Client: The target is a KIX domain-containing protein from Pectinophora gossypiella: MSGHIQSTELKHWHETVPNELRQHLVHTIVQSIIPGTQKATLIEPRLQNVVNFARSIEEDYYAASSSRSEYYRCIADKVYQFVKEMENIREGCRNQDIYEDITDRLARL

The starting nanobody, numbered sequentially along its chain, is: QVQLQESGGGLVQAGGSLRLSCAASGSISSNNNMGWYRQAPGKEREFVAGIGVGDFTFYADSVKGRFTISRDNAKNTVYLQMNSLKPEDTAVYYCAVLLDEDNPVALLRPRAIDYWGQGTQVTVSS

Folding the sequences together gives this model.
Amino acid sequence: MSGHIQSTELKHWHETVPNELRQHLVHTIVQSIIPGTQKATLIEPRLQNVVNFARSIEEDYYAASSSRSEYYRCIADKVYQFVKEMENIREGCRNQDIYEDITDRLARL
Amino acid sequence: QVQLQESGGGLVQAGGSLRLSCAASGSISSNNNMGWYRQAPGKEREFVAGIGVGDFTFYADSVKGRFTISRDNAKNTVYLQMNSLKPEDTAVYYCAVLLDEDNPVALLRPRAIDYWGQGTQVTVSS
Repeated sequence: MSGHIQSTELKHWHETVPNELRQHLVHTIVQSIIPGTQKATLIEPRLQNVVNFARSIEEDYYAASSSRSEYYRCIADKVYQFVKEMENIREGCRNQDIYEDITDRLARL
Repeated sequence: QVQLQESGGGLVQAGGSLRLSCAASGSISSNNNMGWYRQAPGKEREFVAGIGVGDFTFYADSVKGRFTISRDNAKNTVYLQMNSLKPEDTAVYYCAVLLDEDNPVALLRPRAIDYWGQGTQVTVSS
């Protein structure tokens, strides 16, 4: 879909990024926030706020970036940040506690 | 099925350089995503550098400006040039492949990786 919820301008590089890739990137962001197990699935209704948050991040970078490389890099930087935060939490917590802590954090956004 | 063979690890002085290589064989194409990871004693395996579709590259903050990932598609080989090495870079370095060609960002998640190499030790002395 070439139309963007958050953008009023079609950029040339957008033509090289199909909607399926945008969806994969949103899912990657979601999975970097949820603990590294498949127990917290993307279809969980309580996690819809996480999905909406991840989508808003992707939409902002898609609209603001000047190139496909900048877009990927911005998303990669954000995913990297989440992965590092989750690694630190896991080393100090049990998996169940990690899930609850993430949910509490995202409820404050 | 994919096999990965790392080489180039060793002992080096702080400030020195090393170049790691990872030859991939089996069911792999030049469009697959590849990356380098490292694991220090007592720590979890962490992302170091990735290279994906269109030769898009990205790096962990701790190595930006010092490490360069590249690949030779004709040889299905990925390289990690490591310059200005620090004692903190001491770790076992692993090569990895992610078969999801559309999503190179998933390289940032070790749990998303499809195939791992055996690892090569890099030791940086002060």

Consultant: All structures and outcomes here are computed predictions, and none has been confirmed by experiment.

Client: What happens with arginine in place of the binder's Pro104, in CDR3?

Consultant: Pro104 rests against the target's Tyr72. The mutant comes out far behind the starting design, our baseline, with no reliable predicted placement on the target. A long, charged side chain may fit poorly here, or the loop may miss proline's rigidity.

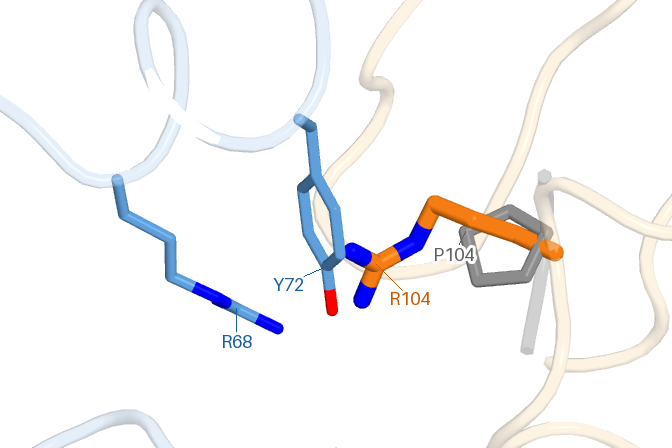
Arginine in place of Pro104, overlaid on the earlier pose by target Arg68 and Tyr72, with the old side chain gray, the new one orange and target residues blue. In every panel, a dashed line is a polar contact in that particular model; some don't hold up in repeat predictions, and the text doesn't count them.

Client: And histidine in place of Leu108, in the same loop?

Consultant: Leu108 lies against the target's Ala76, Val79 and Tyr80. Histidine falls behind in the prediction, and its binding position is uncertain. That helical patch is largely hydrophobic, so a polar ring probably suits it less than leucine does.

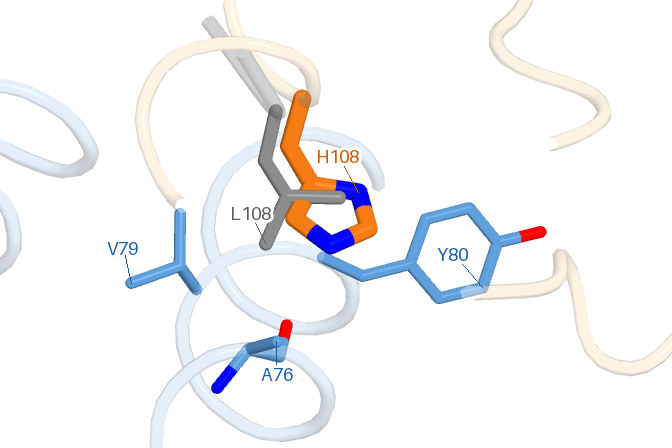
Histidine in place of Leu108, with target Ala76, Val79 and Tyr80.

Client: What about serine in place of its neighbor, Arg109?

Consultant: The arginine leans on the target's Gln31 and Ser32. The prediction puts serine far behind and cannot settle how the nanobody docks. Serine may simply be too short to cover that stretch of helix.

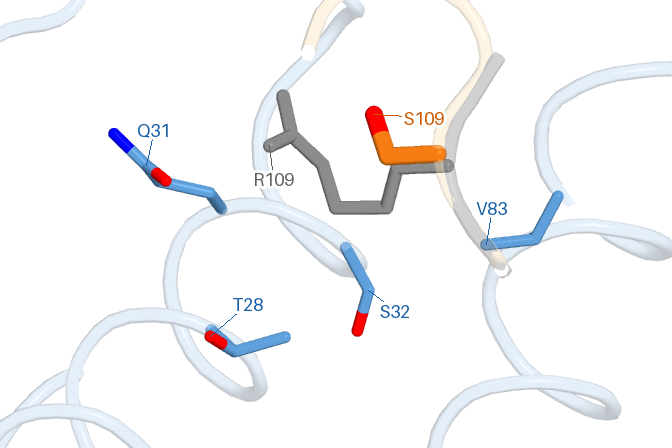
Serine in place of Arg109, overlaid on the earlier pose by target Thr28, Gln31, Ser32 and Val83.

Client: Suppose CDR3 takes tryptophan in place of Asp102, serine in place of Asn103 and valine in place of Leu108.

Consultant: Asp102 grazes the target's Leu21, His24 and Tyr72. Asn103 touches target His24 and hydrogen-bonds to Thr28, while Leu108 covers the hydrophobic patch. This variant comes out far behind, without a dependable pose. Added bulk, a lost hydrogen bond or a shortened hydrophobic side chain could each contribute.

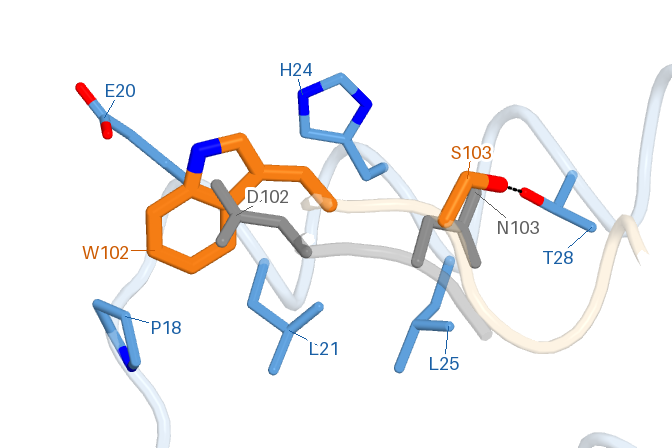
Tryptophan in place of Asp102 and serine in place of Asn103, with target Pro18, Glu20, Leu21, His24, Leu25 and Thr28.

Client: In CDR2, how about isoleucine in place of Phe56, aspartate in place of Thr57 and serine in place of Phe58?

Consultant: Phe56 sits against the target's Tyr72 and Arg73, Thr57 makes a backbone hydrogen bond to that arginine, and Phe58 meets target Ala76. The combination lands far behind, and the predicted docking is unreliable. Removing both rings plausibly strips away useful packing, though no single mutation can be blamed.

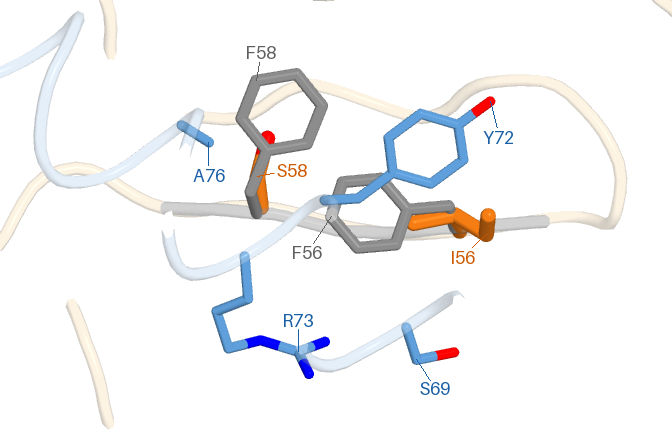
Isoleucine in place of Phe56 and serine in place of Phe58, overlaid on the earlier pose by target Ser69, Tyr72, Arg73 and Ala76.

Client: What of tryptophan in place of Phe56, methionine in place of Asn103 and tyrosine in place of Arg109?

Consultant: Those positions reach the target around Tyr72, Thr28 and Gln31, respectively. Together the mutations come out far behind, with no trustworthy arrangement of the complex. Methionine cannot reproduce asparagine's hydrogen bond, but either new ring might also be responsible.

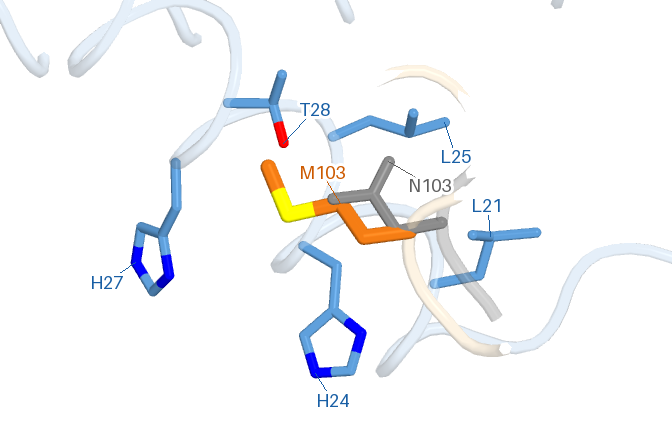
Methionine in place of Asn103, overlaid on the earlier pose by target Leu21, His24, Leu25, His27 and Thr28.

Client: And proline in place of Phe56, glutamine in place of Asn103 and valine in place of Arg109?

Consultant: The same contacts on both loops are at stake. This set also trails far behind, and its placement is unresolved. Proline restricts the backbone, glutamine carries the amide farther out and valine shortens the reach; the prediction cannot separate these effects.

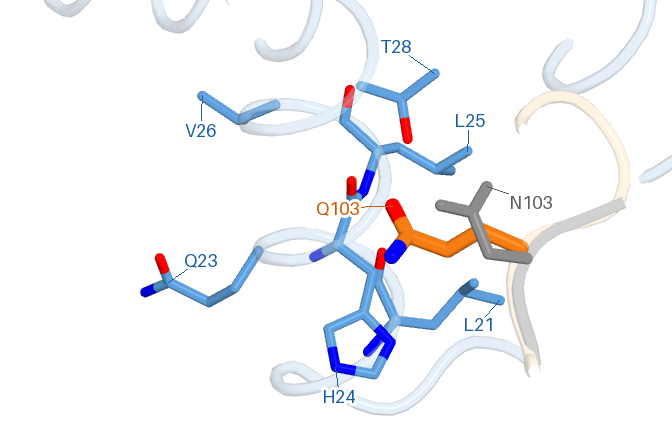
Glutamine in place of Asn103, overlaid on the earlier pose by target Leu21, Gln23, His24, Leu25, Val26 and Thr28.

Client: How does leucine in place of Phe58 do by itself?

Consultant: Phe58 is the CDR2 ring against the target's Ala76. Leucine comes out far ahead in the prediction and joins the baseline. It only brushes target Arg73 and Ala76, so the contacts don't explain the gain. Perhaps it lets the surrounding interface settle more comfortably.

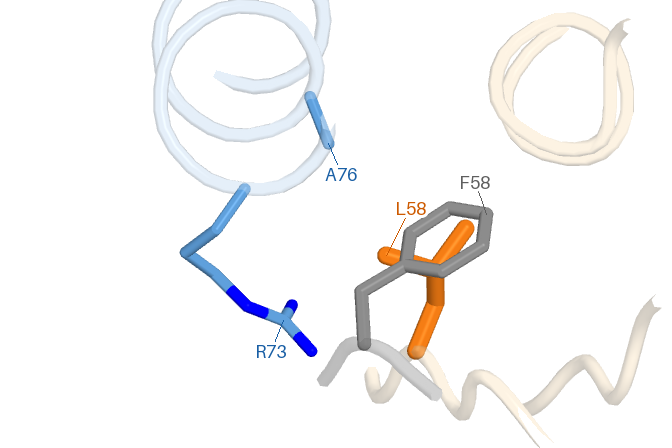
Leucine in place of Phe58, with target Arg73 and Ala76.

Client: What about glutamate in place of Asp100, in CDR3?

Consultant: Asp100 hydrogen-bonds to the target's His24. The prediction puts glutamate ahead, so the baseline now carries Leu58 and Glu100. The hydrogen bond remains, as does the negative charge. The extra methylene may let the carboxylate reach the histidine with less strain.

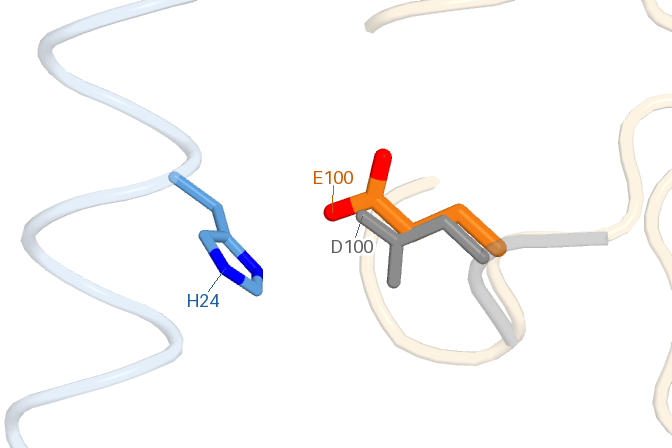
Glutamate in place of Asp100, with target His24.

Client: Take valine in place of Met34, arginine in place of Ala106 and leucine in place of Arg109.

Consultant: Met34, in CDR1, has no consistent contact with the target. In CDR3, Ala106 skims target Thr28, and Arg109 now hydrogen-bonds to Gln31 besides lying against it and Ser32. The variant comes out about level, so the baseline stands. Val34 stays off the interface, Arg106 and the binder's Val105 both press against target Thr28, and Leu109 covers Gln31 and Ser32 without the hydrogen bond. Gains and losses may cancel.

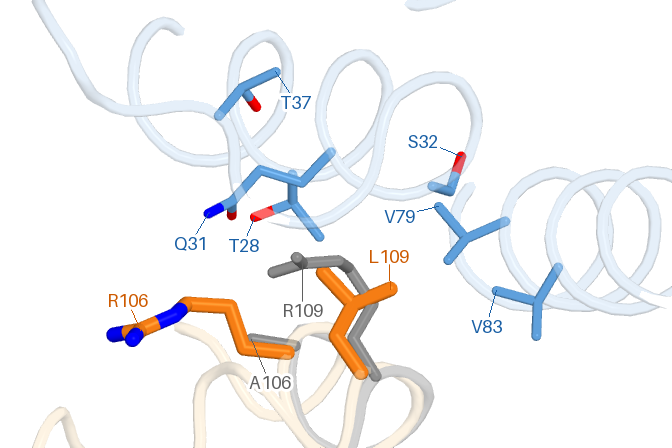
Leucine in place of Arg109 and arginine in place of Ala106, with target Thr28, Gln31, Ser32, Thr37, Val79 and Val83.

Client: What if we have phenylalanine in place of Thr57, valine in place of Pro104 and phenylalanine in place of Arg109?

Consultant: The old residues supply the backbone bond to target Arg73, the contact with Tyr72 and the hold on Gln31 and Ser32. The prediction is roughly even with the baseline, which stays. However, the nanobody docks differently: Phe57 meets target Tyr72, Arg73 and Ala76, Val104 lightly touches Thr28, and Phe109 reaches Val83. That says little about how each mutation would suit the earlier pose.

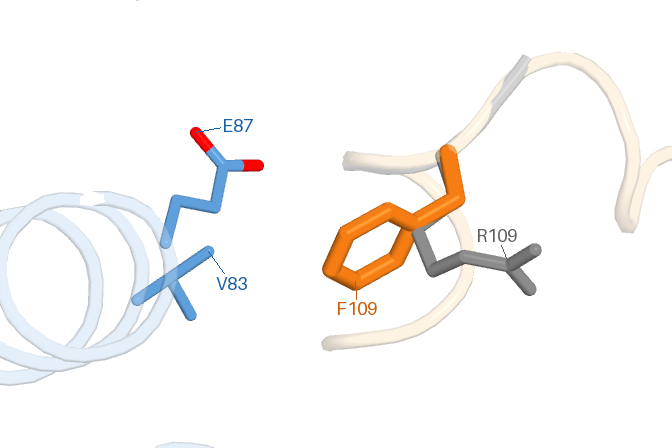
Phenylalanine in place of Arg109, with the old binder overlaid on the new pose by target Val83 and Glu87.

Client: And aspartate in place of Gly54, glycine in place of Asp55 and leucine in place of Arg109?

Consultant: Neither CDR2 residue touches the target consistently, while Arg109 has its hold on target Gln31 and Ser32. This variant comes out ahead, and all three mutations enter the baseline. Asp54 and Gly55 remain off the interface, and Leu109 spans target Thr28, Gln31 and Ser32. The binder's Arg111 gains contact with target Gly36, while its Val105 loses Ile75. Leucine's packing may help, or the shifted glycine may relax CDR2, but the credit belongs to the set.

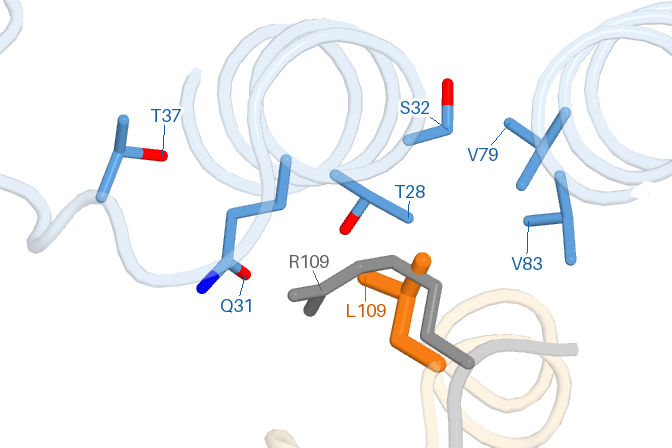
Leucine in place of Arg109, with target Thr28, Gln31, Ser32, Thr37, Val79 and Val83.

Client: What does threonine in place of Asn103 do?

Consultant: Asn103 provides a CDR3 hydrogen bond to the target's Thr28. Threonine ends up behind in the prediction. It nestles against target Leu21 and Leu25 instead, and the bonds from binder Glu100 to target His24 and from the Asp102 backbone to target Tyr72 also disappear. Asparagine seems to position the loop for a polar network that the new packing cannot replace.

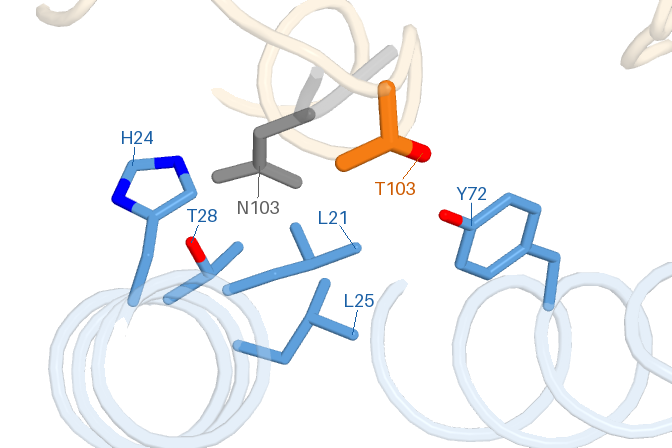
Threonine in place of Asn103, with target Leu21, His24, Leu25, Thr28 and Tyr72.

Client: How about tyrosine in place of Leu58?

Consultant: Leu58 makes only glancing contact with the target's Arg73 and Ala76. Tyrosine comes out about even, so leucine stays. The ring lies along target Ala76, Asp77 and Tyr80 and hydrogen-bonds to Asp77, while binder Asp54 gains a salt bridge to target Arg68. Those contacts bring no clear predicted benefit, perhaps because they only offset the cost of accommodating a ring.

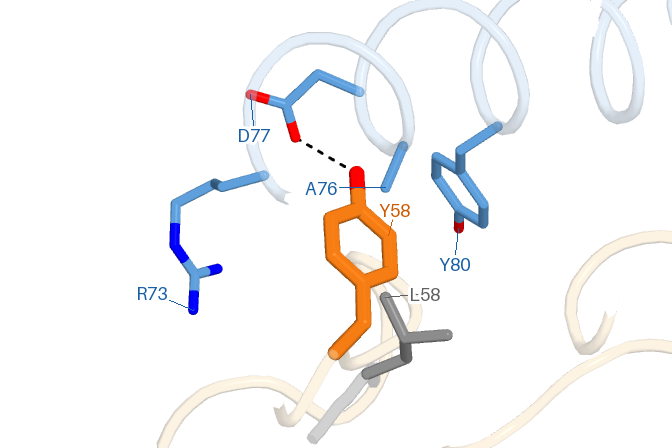
Tyrosine in place of Leu58, with target Arg73, Ala76, Asp77 and Tyr80.

Client: And asparagine in place of Arg111, in CDR3?

Consultant: Arg111 rests on Pro35 and Gly36, in a loop of the target. The prediction hardly moves, and the baseline is kept. Asparagine only just reaches those residues, which suggests that neither the packing nor the positive charge matters much here.

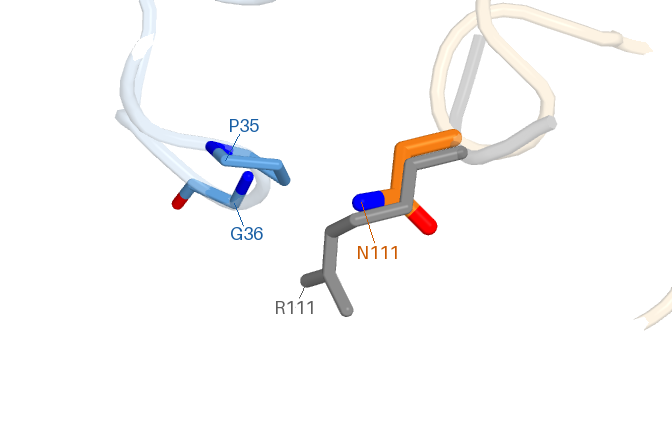
Asparagine in place of Arg111, with target Pro35 and Gly36.

Client: What about isoleucine in place of Leu109?

Consultant: Leu109 covers the target's Thr28, Gln31 and Ser32. The two come out essentially tied, and leucine remains. Isoleucine gives up Thr28 but keeps the other contacts, so a hydrophobic side chain of this size appears adequate with either branching.

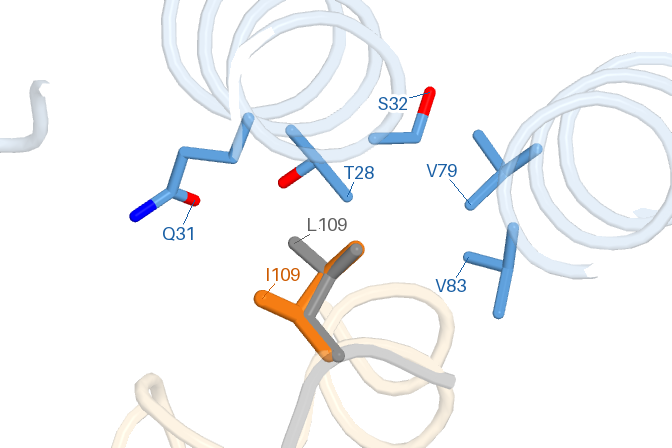
Isoleucine in place of Leu109, with target Thr28, Gln31, Ser32, Val79 and Val83.

Client: Suppose we put asparagine in place of Phe56.

Consultant: In the baseline, this CDR2 ring lies against the target's Tyr72, Arg73 and Ala76. The mutant comes out far behind in the prediction. Asparagine merely grazes target Ser69 and Tyr72, and the binder's Thr57 loses its backbone bond to Arg73. The ring probably both supplies packing and holds its neighbor in position.

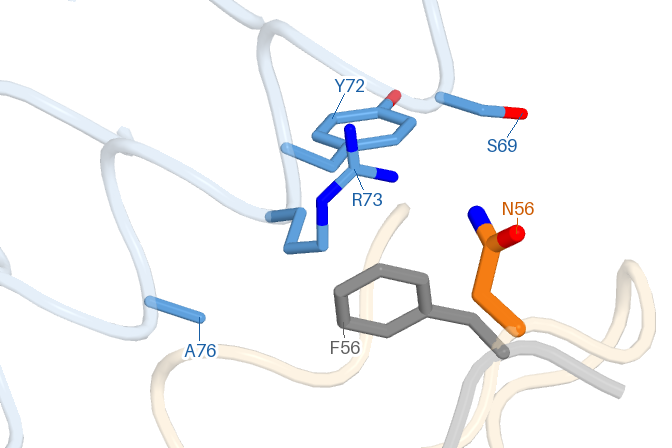
Asparagine in place of Phe56, with target Ser69, Tyr72, Arg73 and Ala76.

Client: How does lysine in place of Arg111 fare?

Consultant: The arginine again starts against the target's Pro35 and Gly36. Lysine comes out neither ahead nor behind, leaving the baseline unchanged. It keeps the charge and the contact with Gly36. Like asparagine, it points to a tolerant position.

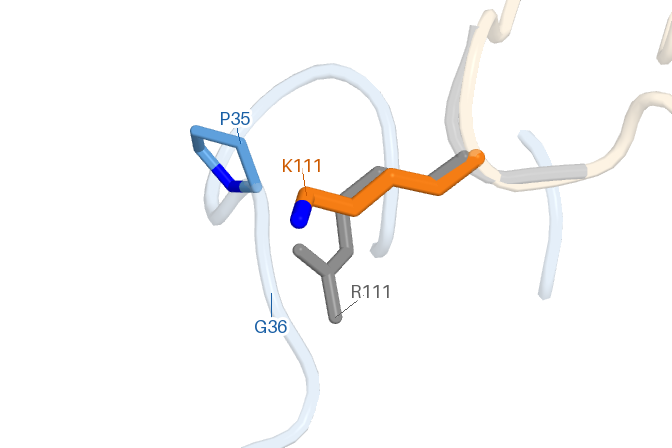
Lysine in place of Arg111, with target Pro35 and Gly36.

Client: And valine in place of Phe56?

Consultant: The ring's contacts with target Tyr72, Arg73 and Ala76 are again in play. Valine falls behind in the prediction. It makes no lasting contact with the target, and a new salt bridge from binder Asp54 to target Arg68 does not make up the difference. Hydrophobicity alone seems insufficient without phenylalanine's reach and flat face.

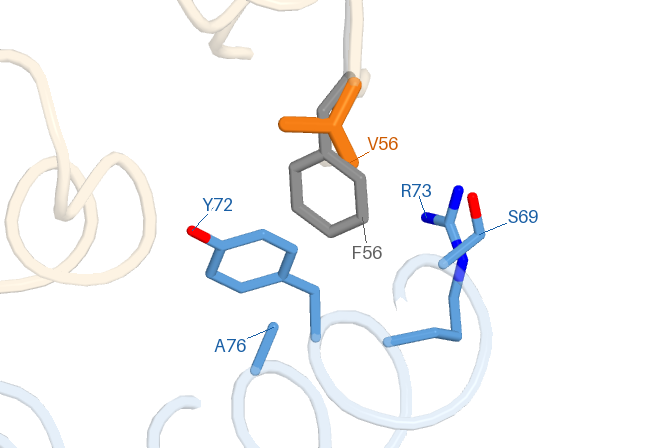
Valine in place of Phe56, with target Ser69, Tyr72, Arg73 and Ala76.

Client: Which design is best overall?

Consultant: The baseline from round twelve, carrying Asp54, Gly55, Leu58, Glu100 and Leu109. It comes out far ahead of the start, with a confidently predicted interface. Its sequence is: QVQLQESGGGLVQAGGSLRLSCAASGSISSNNNMGWYRQAPGKEREFVAGIGVDGFTLYADSVKGRFTISRDNAKNTVYLQMNSLKPEDTAVYYCAVLLEEDNPVALLLPRAIDYWGQGTQVTVSS

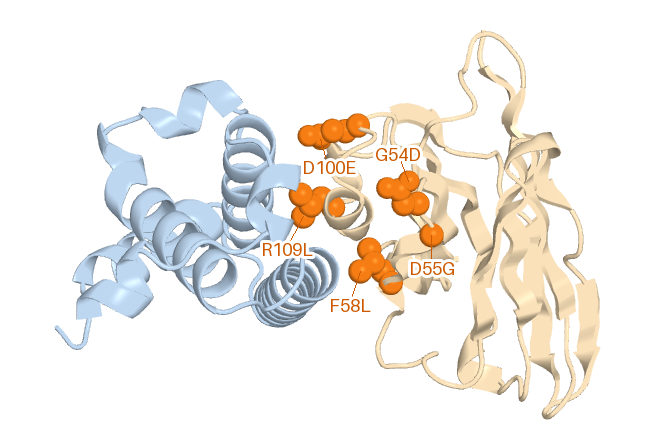
The whole final complex, with the target pale blue, the binder pale orange and the side chains that differ from the start as orange spheres.

Client: So what does this target want from a binder?

Consultant: The predictions favor a hydrophobic CDR3 center, with Val105 against target Leu25, Ala76 and Val79, and Leu108 against target Ala76, Val79 and Tyr80. Leucine or isoleucine at binder position 109 covers target Gln31 and Ser32. Alongside, they favor hydrogen bonds from Glu100 to target His24, Asn103 to target Thr28 and the Asp102 backbone to target Tyr72.

In CDR2, they favor phenylalanine at 56 against target Tyr72, Arg73 and Ala76, beside Thr57's backbone bond, and leucine or tyrosine at 58. The framework contributes too, though no round varies it: Glu44 and Glu46 form salt bridges with target Arg90 and Lys84, and Ala60 and Asp61 meet target Tyr80. Binder position 111 appears forgiving.

On the binder, the predictions argue against small side chains at 56, threonine at 103, arginine at 104 in the starting design, histidine at 108 and serine at 109. They also show that extra contacts alone need not improve predicted binding.